The target is a NIPSNAP domain-containing protein.

Target sequence: MPSQLRIYTINRGRLDDFVAAWRAGVSPLRQQFGFRVAGAWVIRERNQFVWILSYDGPQAWEAADAAYYGSPQRAALNPDPAQWIAQINHWFLEPVLFPQT

Starting nanobody (VHH), numbered sequentially along the chain: EVQLVESGGGLVQPGGSLTLSCAASGFTISSFFMAWYRQAPGKKRELVAGVSIGGTPHYMDSVKGRFTISRDNAKNSVYLQMNSLRAEDTAVYYCAAIELDETGKTYWGQGTLVTVSS

The predicted pose of the binder on its target:
């Protein structure tokens, strides 16, 4: 199951706004498009939001991601938390220690 | 000014072919995931085909083997070759440029109508 670590540096003073909008909009919409949110955290001293997004559907990751971003529902998010992102870093994860059952 | 301009839509009989073109201006497509979406009457917009920055194509299941997406970064253009057209392919087709490695910022064209009817 491909999983991506995402680390967002958020505009100063906007971290709580980002979290509220992400929780209300992005998280449920990602799940409607077949993604799974494996976890989400903040690092307050760095003003960062950290989360793990997984996909176990039949499409390639890029195609599923494009379907999400190109959807009317994504365009309609209000507020759109992406407006407060100063920097994005992300990597696909390879499991090292993961219970099989 | 950022623009995507689609062309090549029209009326075609079932089994026919069309080539859609999308020309970008005001930005270069070389760093974008380029895609075609379509919206049929009464339906939500859906991804039809996409092509990654590296040239890897992606297709929805119902168009695999019939449609071919390609990009020409030198001409700042993307194309959709549509063969063996069916009535269900009738829709407005939109070209899009998506920053998948960023916030998902998406640029849209205004659309070109494809009608498949006898």
């Amino acid at each position: 199951m491909p999983s991506q670590l995402r680390i967002y540096t958020i505009n100063r003073g906007r971290l709580d706004d980002f979290v509220a909008a992400w929780r209300a909009g992005v998280s449920p919409l990602r799940q409607q498009f077949g993604f799974r949110v494996a976890g989400a955290w903040v690092i307050r001293e760095r003003n960062q939001f950290v989360w793990i997004l997984s996909y176990d559907g039949p499409q390639a990751w890029e195609a599923a991601d494009a379907a999400y971003y190109g959807s009317p529902q994504r365009a309609a998010l209000n507020p759109d938390p992406a407006q407060w992102i100063a920097q994005i870093n992300h990597w696909f994860l390879e499991p090292v220690l993961f219970p099989q059952t | 000014e950022v623009q995507l301009v689609e062309s090549g839509g029209g009326l075609v009989q079932p089994g026919g072919s069309l080539t859609l073109s999308c020309a970008a201006s005001g930005f270069t497509i070389s760093s974008f995931f380029m895609a075609w979406y379509r919206q049929a009457p009464g339906k939500k917009r859906e991804l039809v085909a996409g092509v990654s920055i590296g040239g890897t194509p992606h297709y929805m299941d119902s168009v695999k083997g019939r449609f071919t997406i390609s990009r020409d970064n030198a001409k700042n253009s993307v194309y959709l070759q549509m063969n063996s057209l069916r009535a269900e392919d009738t829709a407005v087709y939109y070209c899009a440029a998506i920053e998948l490695d960023e916030t998902g910022k998406t640029y849209w064209g205004q659309g070109t109508l494809v009608t498949v009817s006898s």

Nothing here is measured; all structures and binding effects are computational predictions.

Introduced into the binder's CDR3, p.Thr103Ser gives a predicted affinity that is essentially conserved. Thr103 only grazes target Tyr69, Arg74, Ala82 and Ile88, and serine stays in faint contact with Tyr69 and Ile88, so the missing methyl group probably contributes little. The starting design remains the template, the best design so far, on which each new edit is made.

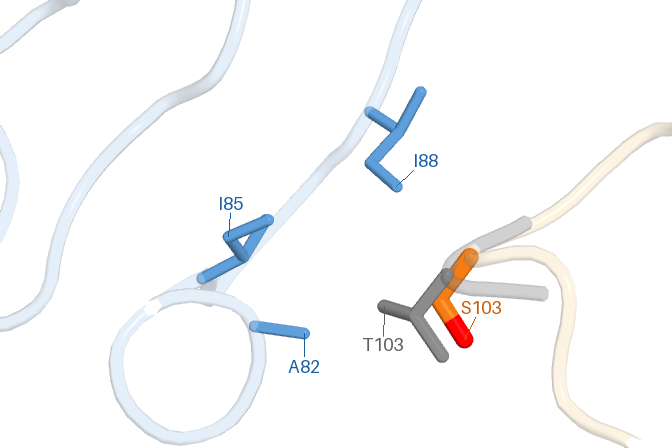
Binder p.Thr103Ser, with the old side chain in gray, the new one in orange, and target Ala82, Ile85 and Ile88 in blue. In every panel, a dashed line is a polar contact in that particular model; some don't hold up in repeat predictions, and the text doesn't count them.

Variant p.Thr106Ser, also in CDR3, behaves as an improved binder in the prediction. Thr106 brushes target Tyr69, whereas serine has no lasting contact with the target. Binder Leu100, meanwhile, comes to rest against target Ala66. The benefit may be indirect, with the smaller, unbranched residue letting the loop settle differently. Ser106 enters the template.

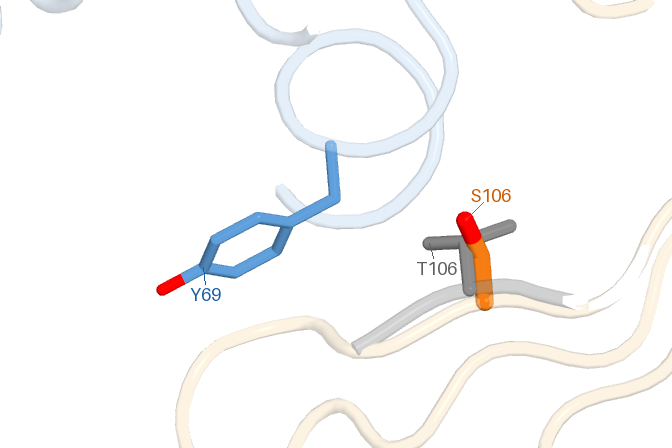
Binder p.Thr106Ser with target Tyr69.

Swapped into the template, the CDR1 edit p.Phe33Leu severely impairs predicted binding. Phe33 lies against target Glu62 and Ala66; with leucine, the binder cannot be placed reliably, so there are no new contacts to compare. A flat ring plausibly covers this helical surface in a way that a smaller, branched side chain cannot. Phe33 stays.

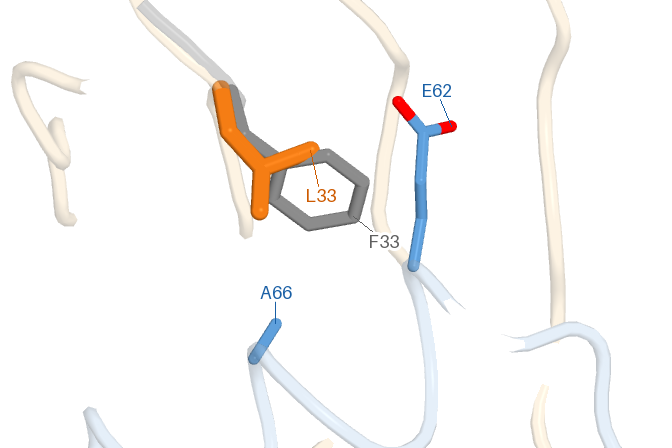
Binder p.Phe33Leu, laid onto the earlier design's pose, with target Glu62 and Ala66.

With p.Thr103Leu in CDR3, computed affinity is about the same. Threonine in this template contacts target Ala82, while leucine reaches Ile85 and Ile88. Binder Leu100 also gains target Tyr69, and binder Glu102 gains Tyr8 and Tyr69. Leucine suits its nonpolar neighbors, and the contacts do not explain why the extra packing brings no benefit. The template keeps Thr103.

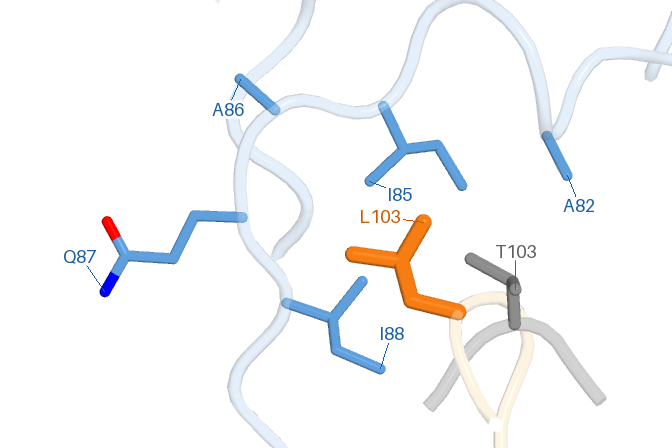
Binder p.Thr103Leu with target Ala82, Ile85, Ala86, Gln87 and Ile88.

The CDR3 variant p.Ile98Tyr is modelled as a severely compromised binder. Ile98 sits against target Ala66, and the tyrosine variant yields no trustworthy arrangement of the complex. A likely reading is that the space beside the target helix admits a compact aliphatic group but not a long, rigid ring with a polar tip. The edit is dropped.

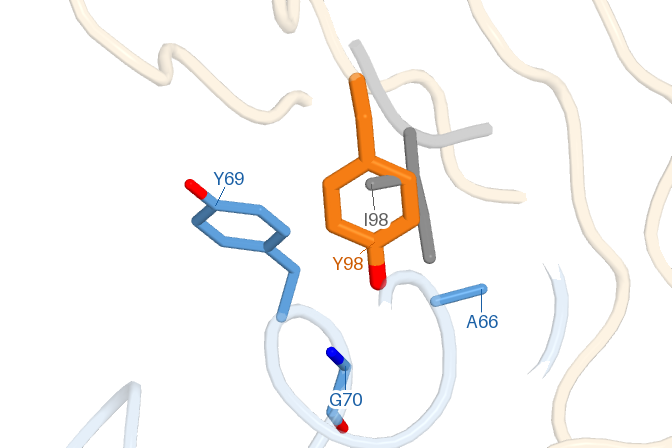
Binder p.Ile98Tyr with target Ala66, Tyr69 and Gly70.

Placed in the template's CDR3, p.Gly104Ser sharply weakens predicted binding. Both residues only skim target Tyr69. Around them the contacts shift: binder Asp101 gains a backbone hydrogen bond to Tyr69, binder Glu102 gains a salt bridge to target Arg6 and contact with Tyr8, and binder Thr103 leaves target Ala82. These changes do not account for so large a loss. Glycine may permit a backbone shape that is costly for serine, and it is retained.

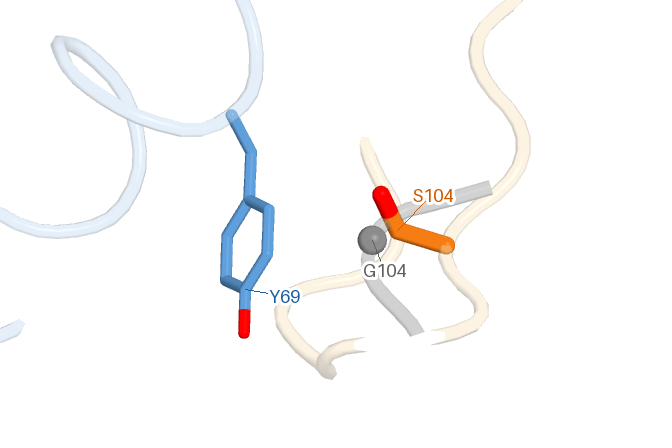
Binder p.Gly104Ser with target Tyr69.

Introduced into CDR3, p.Asp101Thr improves the expected affinity. Asp101 rests on target His90, while threonine makes only glancing contact with Tyr69 and Ile88. Its neighbors engage more: binder Leu100 meets target Tyr69, and binder Glu102 forms a salt bridge with target Arg6 and touches Tyr8. Binder Tyr37 and Thr103 lose their packing with target Gly70 and Ala82, respectively. The gain may come from a better seating of the adjacent loop residues. Thr101 is carried forward.

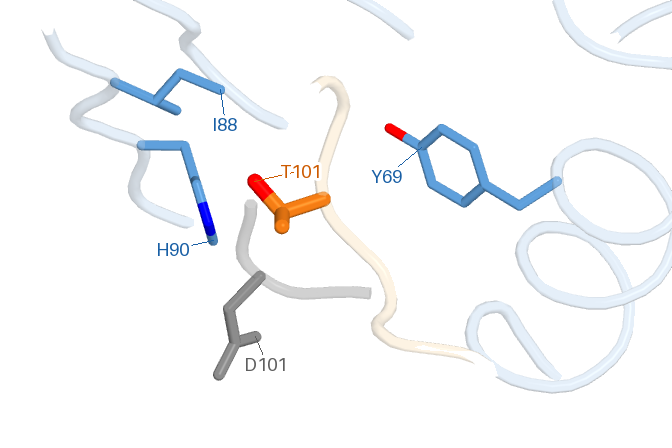
Binder p.Asp101Thr with target Tyr69, Ile88 and His90.

Variant p.Ile98Leu is predicted to be a better binder. In the current template, Ile98 of CDR3 lies only loosely beside target Ala66, Tyr69 and Gly70, whereas leucine settles against Ala66. In the binder framework, Tyr37 recovers target Gly70 and Lys44 gains target Pro72 and Gln73, although binder Glu102 loses Tyr8. Leucine has the same volume as isoleucine but branches farther from the backbone, which suggests that shape matters here, as does the earlier result with tyrosine. Leu98 joins the template.

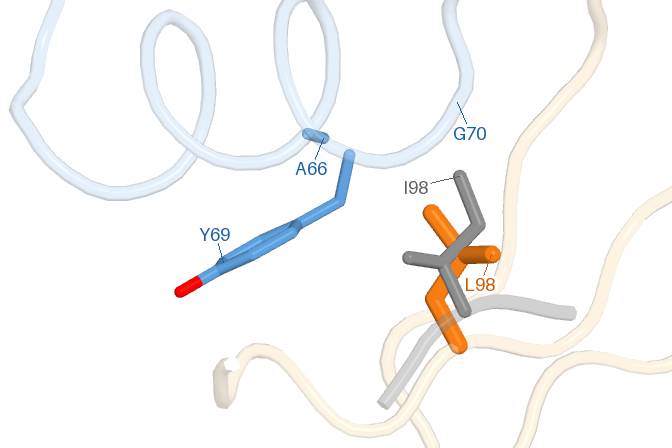
Binder p.Ile98Leu with target Ala66, Tyr69 and Gly70.

Swapped into the template, the CDR3 edit p.Glu102Leu greatly impairs computed binding. Glu102 forms salt bridges with target Arg6 and Arg74, makes both backbone and side-chain hydrogen bonds to Tyr69, and touches Ile85. Leucine keeps the backbone bond and lies against Tyr8, Ala82 and Ile85, but it can neither pair with the arginines nor accept a side-chain hydrogen bond. Nonpolar contact appears to be a poor exchange for that polar network. Glu102 stays.

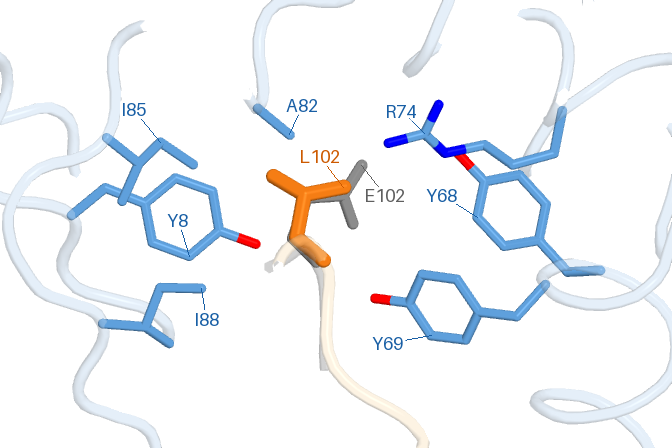
Binder p.Glu102Leu with target residues including Tyr8, Tyr69, Arg74, Ala82 and Ile85.

Introduced into the updated template, p.Thr103Ser leaves predicted affinity roughly conserved. Thr103 now nestles against target Ile85 and Ile88. Serine only brushes Ala82 and Ile88, while binder Glu102 regains target Tyr8. With serine and leucine both making little difference, packing at this CDR3 position seems to count for little. This step leaves the template unchanged.

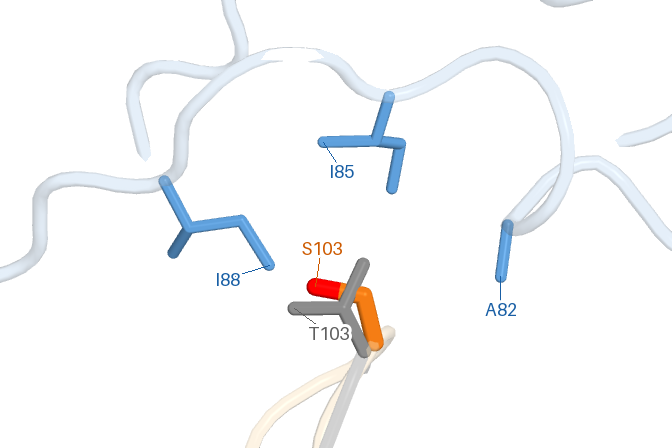
Binder p.Thr103Ser with target Ala82, Ile85 and Ile88.

The CDR3 variant p.Thr101Glu behaves in the model as a binder about equivalent to the template. Thr101 has marginal contact with target Tyr69, Ile88 and His90; the longer glutamate lies along Ile88 and hydrogen-bonds to His90. The cost of stripping water from a charged group could offset these additions. The template keeps Thr101.

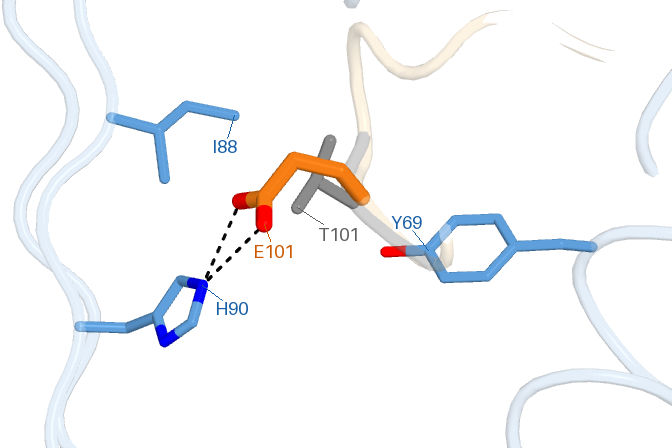
Binder p.Thr101Glu with target Tyr69, Ile88 and His90.

Placed in CDR3, p.Leu100His strongly reduces predicted binding. Leu100 covers a helical patch made of target Glu62, Asp65, Ala66 and Tyr69. Histidine retains Glu62, Asp65 and Ala66 and adds a hydrogen bond to Asp65, but it gives up Tyr69, and binder Lys44 loses target Gln73. Despite its acidic residues, this patch seems to prefer a nonpolar side chain that reaches the tyrosine. The edit is discarded.

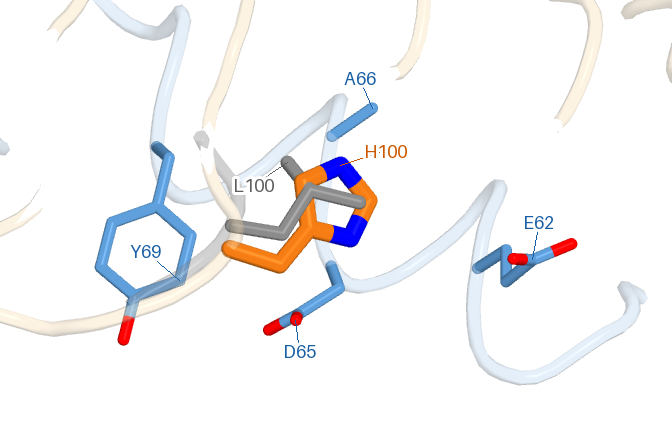
Binder p.Leu100His with target Glu62, Asp65, Ala66 and Tyr69.

Introduced into CDR2, p.Ser52Met gives a lower computed affinity. Ser52 scarcely reaches target Glu62, and methionine presses against it. However, the hydrogen bond from binder His58 to Glu62 disappears, as do the contacts of binder Lys44 with target Pro72 and binder Met60 with target Gln59. The long nonpolar side chain may crowd the glutamate away from its polar partner. Ser52 remains.

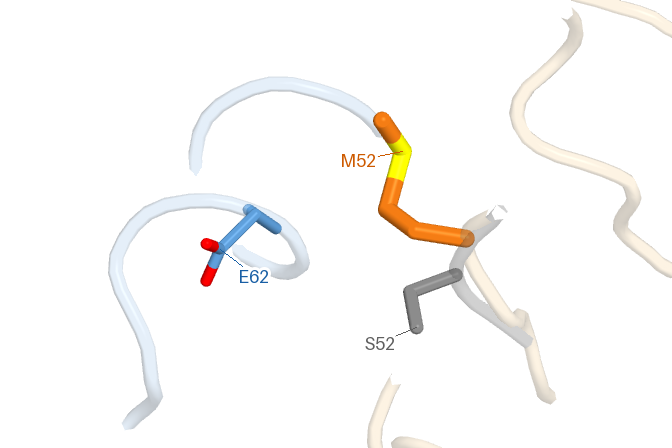
Binder p.Ser52Met with target Glu62.

Variant p.Leu100Phe, in CDR3, is modelled as a compromised binder. Like leucine, phenylalanine contacts target Glu62, Asp65, Ala66 and Tyr69. Binder Glu102 adds a salt bridge to target Arg30 and packing with Tyr8 and Tyr69, while binder Lys44 loses target Gln73. The contacts offer no clear reason for the decline, though the larger ring may fit the patch less comfortably. Leu100 is kept.

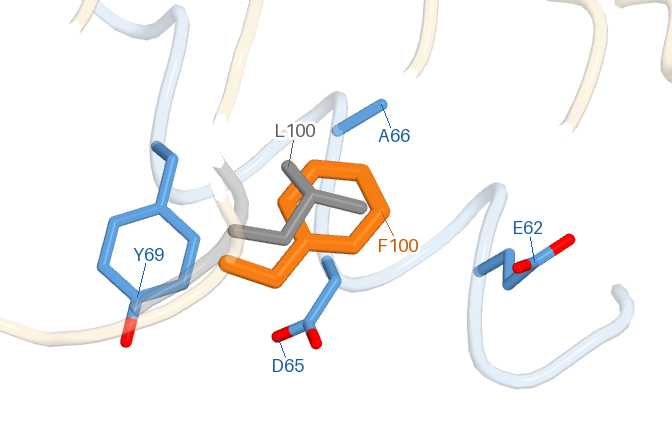
Binder p.Leu100Phe with target Glu62, Asp65, Ala66 and Tyr69.

Swapped into the template, the CDR2 edit p.Ser52Asn does not appreciably alter predicted binding. Where serine just grazes target Glu62, asparagine lies against it and forms a hydrogen bond. A modest polar group seems easier to accommodate here than methionine, but the added bond brings no evident advantage. The template retains Ser52.

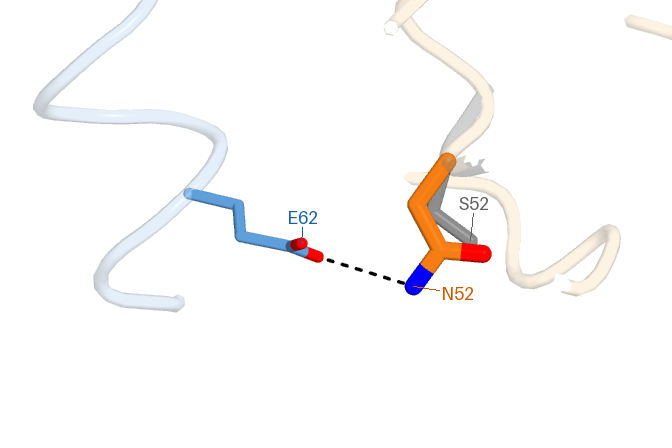
Binder p.Ser52Asn with target Glu62.

With p.Leu100Thr in CDR3, the expected affinity is severely compromised. Threonine holds on to target Ala66 and Tyr69 but loses leucine's contacts with Glu62 and Asp65. Binder Lys44, Leu47 and Met60 also part from target Pro72, Ala66 and Gln59, respectively. The shorter, more polar residue probably underfills the patch and disturbs the seating of the framework. The edit is not kept.

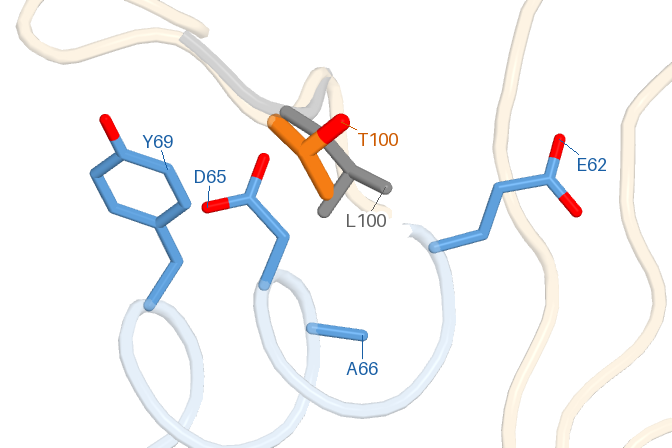
Binder p.Leu100Thr with target Glu62, Asp65, Ala66 and Tyr69.

The best design across these steps is p.Ile98Leu/p.Asp101Thr/p.Thr106Ser. It is predicted to bind far better than the starting nanobody, and its interface is modelled with confidence.

Final sequence: EVQLVESGGGLVQPGGSLTLSCAASGFTISSFFMAWYRQAPGKKRELVAGVSIGGTPHYMDSVKGRFTISRDNAKNSVYLQMNSLRAEDTAVYYCAALELTETGKSYWGQGTLVTVSS

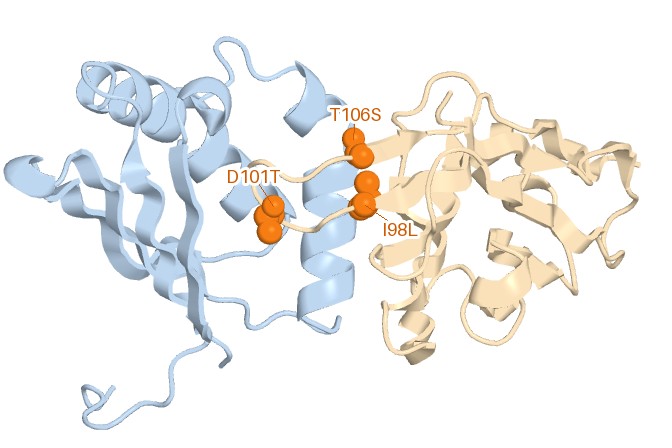
The final complex, with the target in pale blue, the binder in pale orange, and the side chains that differ from the start as orange spheres.

The predictions favor a binder that covers the target's largely helical surface from Glu62 to Gly70 with closely fitted nonpolar side chains. That means phenylalanine at binder position 33 over target Glu62 and Ala66, leucine at 98 against Ala66, and leucine at 100 across Glu62, Asp65, Ala66 and Tyr69. Alongside these, they favor glutamate at binder position 102, paired with target Arg6 and Arg74 and hydrogen-bonded to Tyr69.

Other binder residues complete the modelled interface, although no step tests them. Tyr37 and Arg45 hydrogen-bond to the target backbone at Ala66 and Gly70, respectively, and His58 bonds to target Glu62. Binder Lys44, Leu47, Met60 and Trp108 add framework packing.

Within CDR3, the predictions favor keeping Gly104, with serine over threonine at 106 and threonine over aspartate at 101, where glutamate does about as well as threonine. Gly104, Ser106 and Thr101 have little direct contact with the target and may act through loop shape. Binder position 103 tolerates serine, threonine or leucine, and position 52 accepts serine or asparagine.

The binder edits to avoid, on these predictions, are leucine at 33, tyrosine at 98, histidine, threonine or phenylalanine at 100, leucine in place of the charge at 102, serine at 104, and methionine at 52. An added contact or hydrogen bond often brings no predicted gain against this target, so preserving the nonpolar fit and the polar network around binder Glu102 comes first.